Target, an Ig-like SoxY domain-containing protein from Rhodospirillales: MDTTTRLNRRAVLAGTAVAAAALGFGAPAPAAAQEADELARKLMGPFKAKDGKVKLKMRDVAASGANEPITVTVDSPMTAADHVKAIHVLAEANPYPVVSSWYLTPRSGRAEVSFRMRLAKTQTVRAYAVTSDGEVWIARQDVTVTIGGCGG

Starting design, an 89-residue minibinder: MPVVAVSDESIKEALEEEEDFKVSFEEEDGDGKEAKIDGKEFLIYRISKEPPFPIYIFDEEGNILQLITLAPDYLPDSIEESLKKLAKQ

The site centred on a target strand running through V99, S101, W102 and Y103, which paired backbone to backbone with binder residues 67–71. The binder's second helix lay along target residues E112–R118, and target R107 and S108 marked one end of the site. All structures and binding effects described here were predicted by computation, not measured. Every mutation was made in the binder, on the best design so far.

## Trial 1

The mutations were L86→D + Q89→Y. L86 had rested against target S108, and Q89 had grazed target R107–G109. In silico, the pair lowered affinity sharply and was dropped. The variant could not be placed reliably. A charge replacing a packed leucine may have been costly, although the tyrosine was not tested separately.

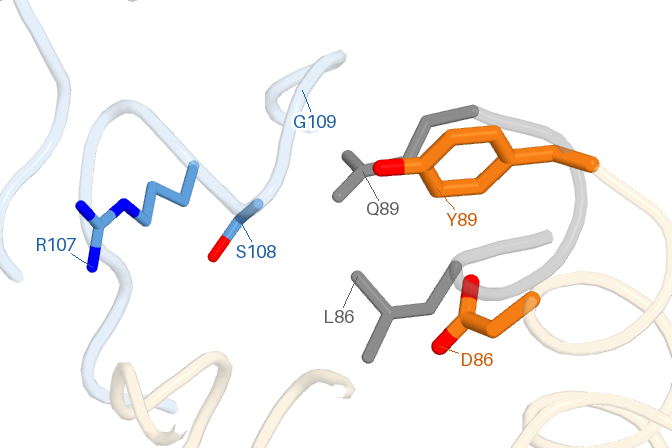
L86→D and Q89→Y near target R107, S108 and G109, with old side chains gray, new ones orange and target residues blue. In every panel, a dashed line is a polar contact in that particular model; only those that persist from model to model count as bonds in the text.

## Trial 2

In D73→E + Y74→W + K85→R, D73 and K85 had formed salt bridges with target R118 and E112, respectively. Y74 had contacted target V99, M117 and R118. Predicted binding strength was lower than for the starting design, which was retained. No dependable complex emerged. Both charges were conserved, so side-chain size or shape may have mattered.

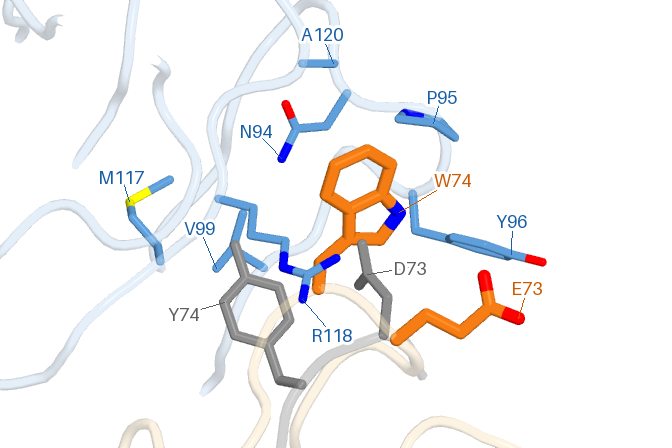
D73→E and Y74→W near target Y96, V99, M117 and R118.

## Trial 3

L67→I altered a strand residue that had met target Y103 through both backbone hydrogen bonding and packing. What it produced was tighter predicted binding, and it was carried forward. I67 made the same contacts in a shifted pose. The preference of β-branched residues for strands may explain the gain.

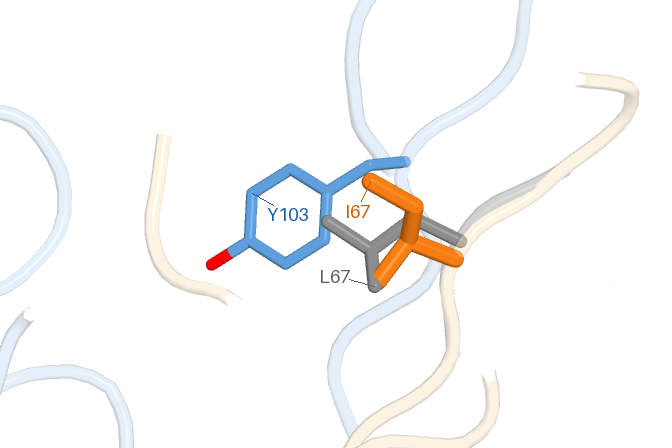
L67→I beside target Y103.

## Trial 4

L65→N + I68→S changed the same strand. L65 had touched target R107 and hydrogen-bonded through its backbone to target T105 and S108, while I68 had lain against target W102. The pair left a much weaker predicted binder and was discarded. Its position on the target was uncertain. Smaller polar side chains probably removed packing that supported the strand pairing.

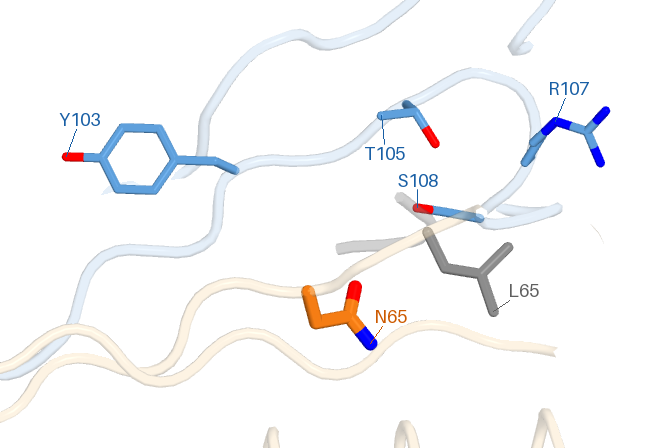
L65→N near target Y103, T105, R107 and S108.

## Trial 5

In I64→V + A71→Q, the backbone of I64 had hydrogen-bonded to target T105, and A71 had paired with and touched target V99. In silico, affinity fell steeply, and neither mutation was kept. No binding mode was resolved with confidence. Glutamine may have crowded the space beside target V99, but its effect was not isolated.

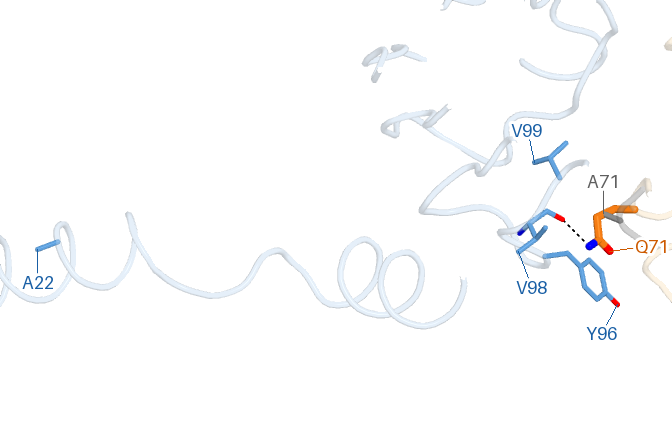
A71→Q near target Y96, V98 and V99.

## Trial 6

L65→E + I68→K placed charges at the positions facing target R107 and W102. Predicted binding strength was far below that of the best design so far, which stood. The variant found no trustworthy placement. Although glutamate could in principle pair with the arginine, this result and trial 4 suggested that at least one position needed a hydrophobic side chain.

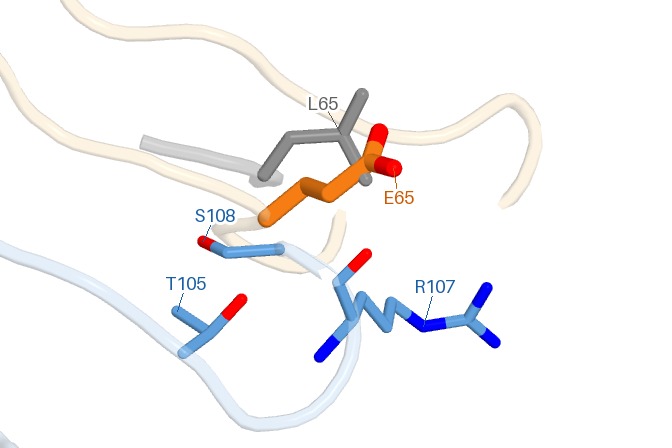
L65→E near target T105, R107 and S108.

## Trial 7

In I68→M + S78→A, I68 had contacted target W102, and S78 had touched target R116 and shared a backbone hydrogen bond with it. The pair produced tighter predicted binding and joined L67→I. The binder adopted a different pose, with M68 still against target W102 and A78 only brushing target W102 and F115. Flexible methionine may have fitted the indole ring well, and alanine may have stabilized the helix, but neither could be credited alone.

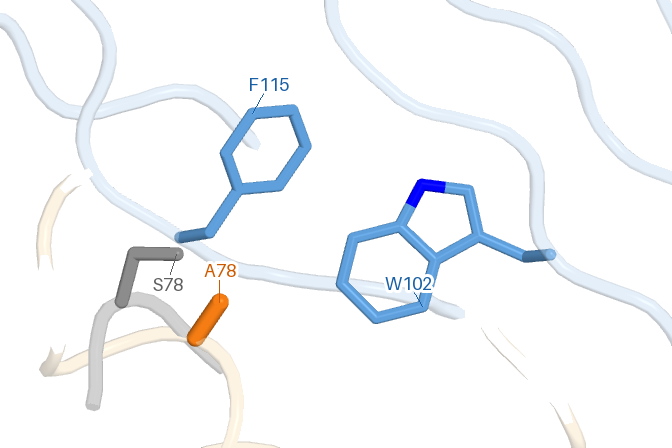
S78→A near target W102 and F115.

## Trial 8

V4→D + I47→W replaced two residues without persistent target contacts. The result was predicted to be about as good a binder, and it was not adopted. The pose shifted, but neither new residue engaged the target steadily, consistent with the small effect.

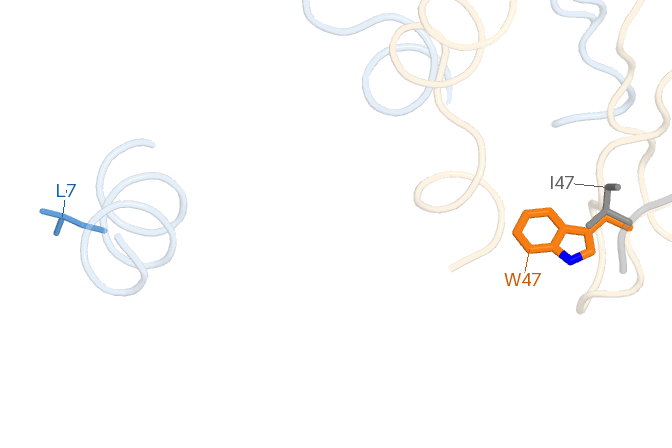
I47→W near target L7.

## Trial 9

The mutations were L65→I + T69→I + L75→V. L65 had contacted target R107 and S108, T69 had paired with target S101, and L75 had nestled against target N67 and R116–R118. In silico, the set lowered affinity and was rejected.

In a shifted pose, I65 gained backbone bonding to target T105, and I69 reached target Y103. However, V75 lost target R118, and binder D73 lost target Y96. The losses around the helix, perhaps caused by the shorter valine, may have outweighed the gains along the strand.

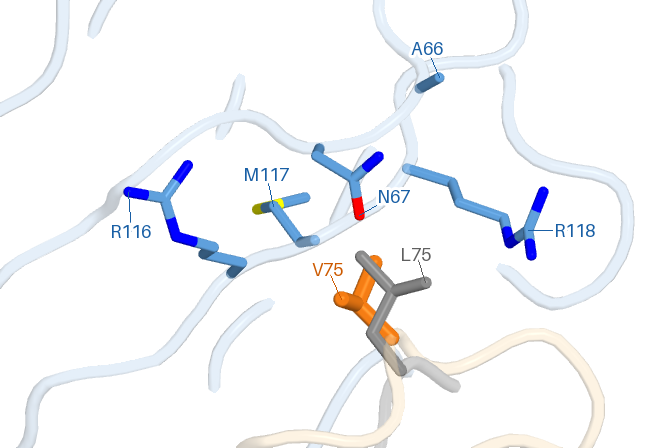
L75→V near target A66, N67, R116, M117 and R118.

## Trial 10

S7→F + E16→R + Y56→L involved three residues with no stable hold on the target. Predicted binding strength was lower than for the best design so far, which remained in place. The replacements made no steady contacts either, but as the pose shifted, binder D73 lost target Y96 and binder L75 lost target R118. The effect was presumably indirect.

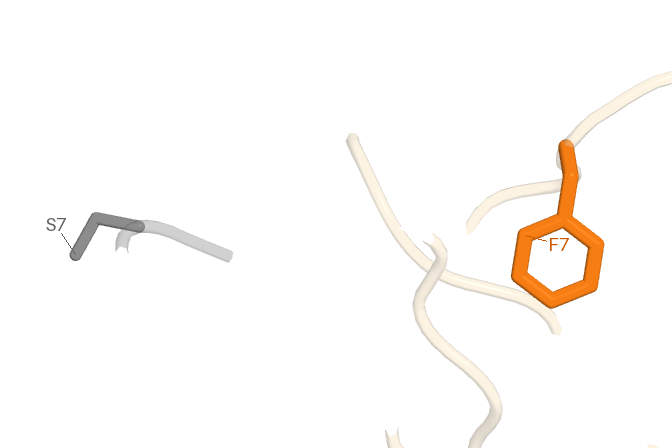
S7→F, with no target residue close enough to be drawn.

## Trial 11

In A5→I + E50→Q + D73→N, only D73 had engaged the target steadily, touching Y96 and R118 and hydrogen-bonding to R118 through its backbone. The set produced much weaker predicted binding and was dropped.

N73 kept only target Y96. Binder Y74 moved against target V99, M117 and R118, while binder L75 lost target N67 and R116, and binder Q66 lost target L104. Removing a negative charge near target R118 may have contributed, although the other mutations could not be excluded.

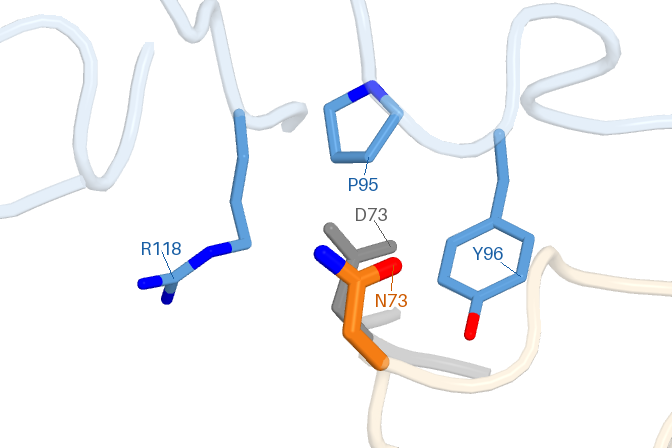
D73→N near target P95, Y96 and R118.

## Trial 12

K22→P changed a loop residue that had no lasting target contact. It left a roughly equal binder in the prediction and was not retained. The pose shifted, but P22 also stayed unengaged, and the loop apparently tolerated its rigidity.

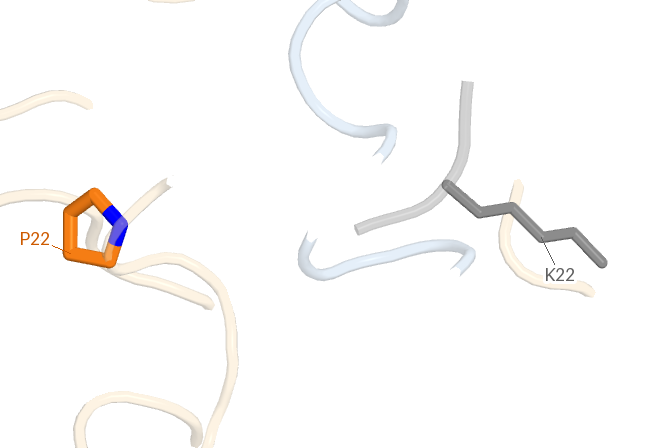
K22→P, with no target residue within drawing range.

## Trial 13

N63→W replaced a loop residue that had leaned on target R107. In silico, it reduced affinity markedly and was discarded. The complex could not be modelled with confidence. Tryptophan can stack against arginine, but here it may have been too bulky or incompatible with the loop conformation.

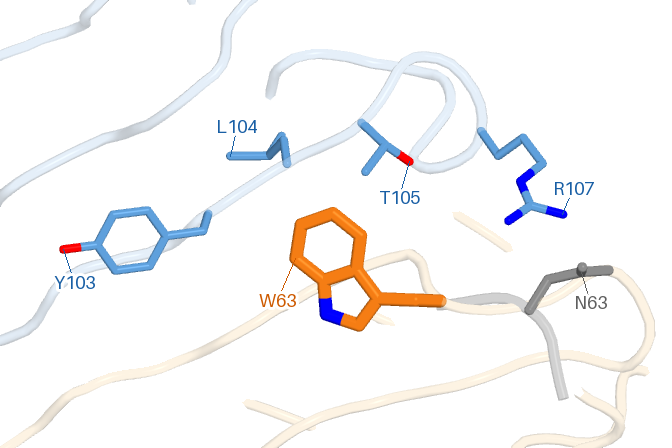
N63→W near target Y103, L104, T105 and R107.

## Trial 14

S7→T added a methyl group to a residue lacking steady target contact. Predicted binding strength was about level with the best design so far, which was kept. Despite a shift in pose, T7 formed no lasting contact, as was plausible for so conservative a change.

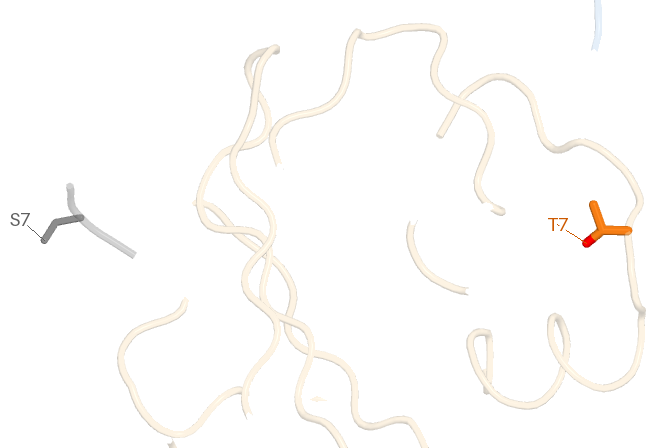
S7→T, with no target residue near enough to show.

## Trial 15

In I64→V + D73→E, I64 had only skimmed target T105 and R107, while D73 had contacted target Y96 and R118. The pair produced tighter predicted binding and was carried forward.

V64 remained marginal, and E73 had no steady contact. In the shifted pose, binder L70 gained target F115 and binder Y74 gained target A66 and R116, while binder A71 and P72 released target V99 and Y96. This rearrangement may explain the gain better than either side chain. Both mutations had appeared in trials 2 or 5, so their effects evidently depended on the accompanying sequence.

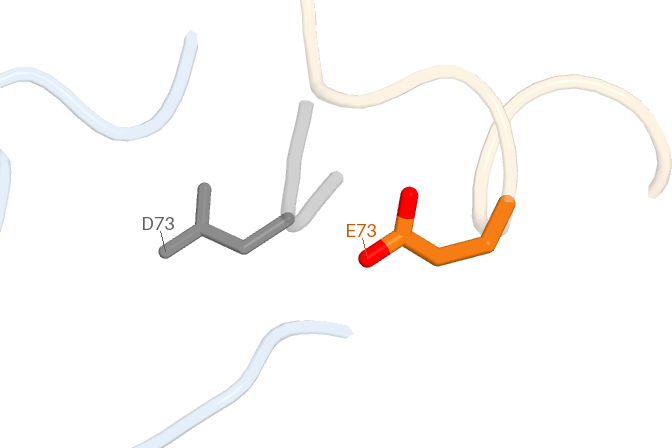
D73→E, with no target residue close enough to be drawn.

## Trial 16

The mutations were I47→E + T69→I + Y74→F. I47 had lacked steady contacts, and T69 had paired with target S101. Y74 had lain along target R116–R118 and hydrogen-bonded to the backbone of target A66. The set left a stronger predicted binder and was adopted.

The pose shifted again. E47 grazed target L13, and I69 preserved the strand pairing. F74 gave up the hydrogen bond but added contact with target N67. A nonpolar ring may have suited this patch, though no mutation was isolated.

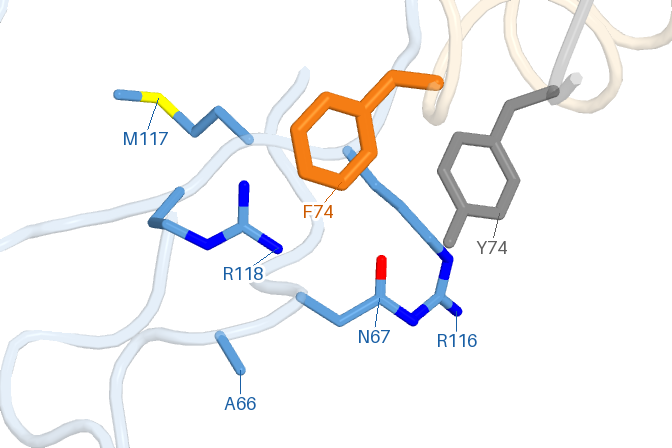
Y74→F near target A66, N67, R116, M117 and R118.

## The final design

The best design overall came from trial 16: MPVVAVSDESIKEALEEEEDFKVSFEEEDGDGKEAKIDGKEFLIYRESKEPPFPIYIFDEEGNVLQIMILAPEFLPDAIEESLKKLAKQ

It carried I47→E + I64→V + L67→I + I68→M + T69→I + D73→E + Y74→F + S78→A. Its predicted binding was far stronger than that of the starting design, and its interface was modelled confidently. Binder E73 formed a salt bridge with target R118, and binder L43, Y45, P54 and Y56 met a patch formed by target L7, V12 and T16.

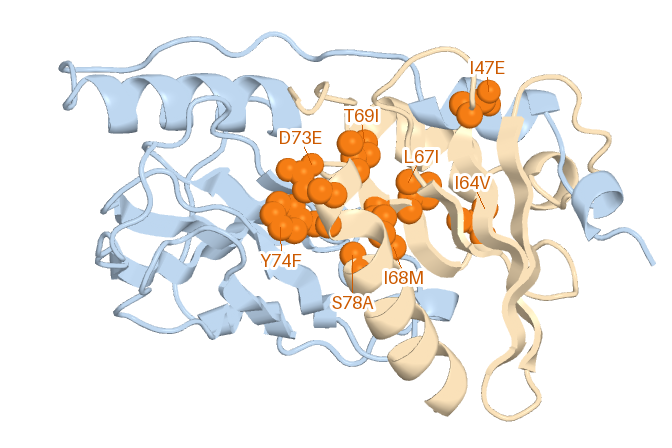
The final complex, with the target pale blue, the binder pale orange and side chains that differ from the start as orange spheres.

The predictions favored a binder strand at positions 65–69, paired with target S101 and Y103 and carrying mostly hydrophobic side chains: leucine at 65 against target R107, isoleucine at 67 against target Y103, and methionine at 68 against target W102. Only the preference at 67 was established by a single mutation. In the helix, the favored design had an acidic residue at 73 near target R118, phenylalanine at 74 along target R116–R118, and lysine at 85 and leucine at 86 near target S108.

The predictions disfavored tryptophan at binder position 63 and polar or charged pairs at 65 and 68. With less certainty, because other mutations accompanied them, they also argued against glutamine at 71, asparagine at 73, tryptophan at 74, valine at 75 and aspartate at 86.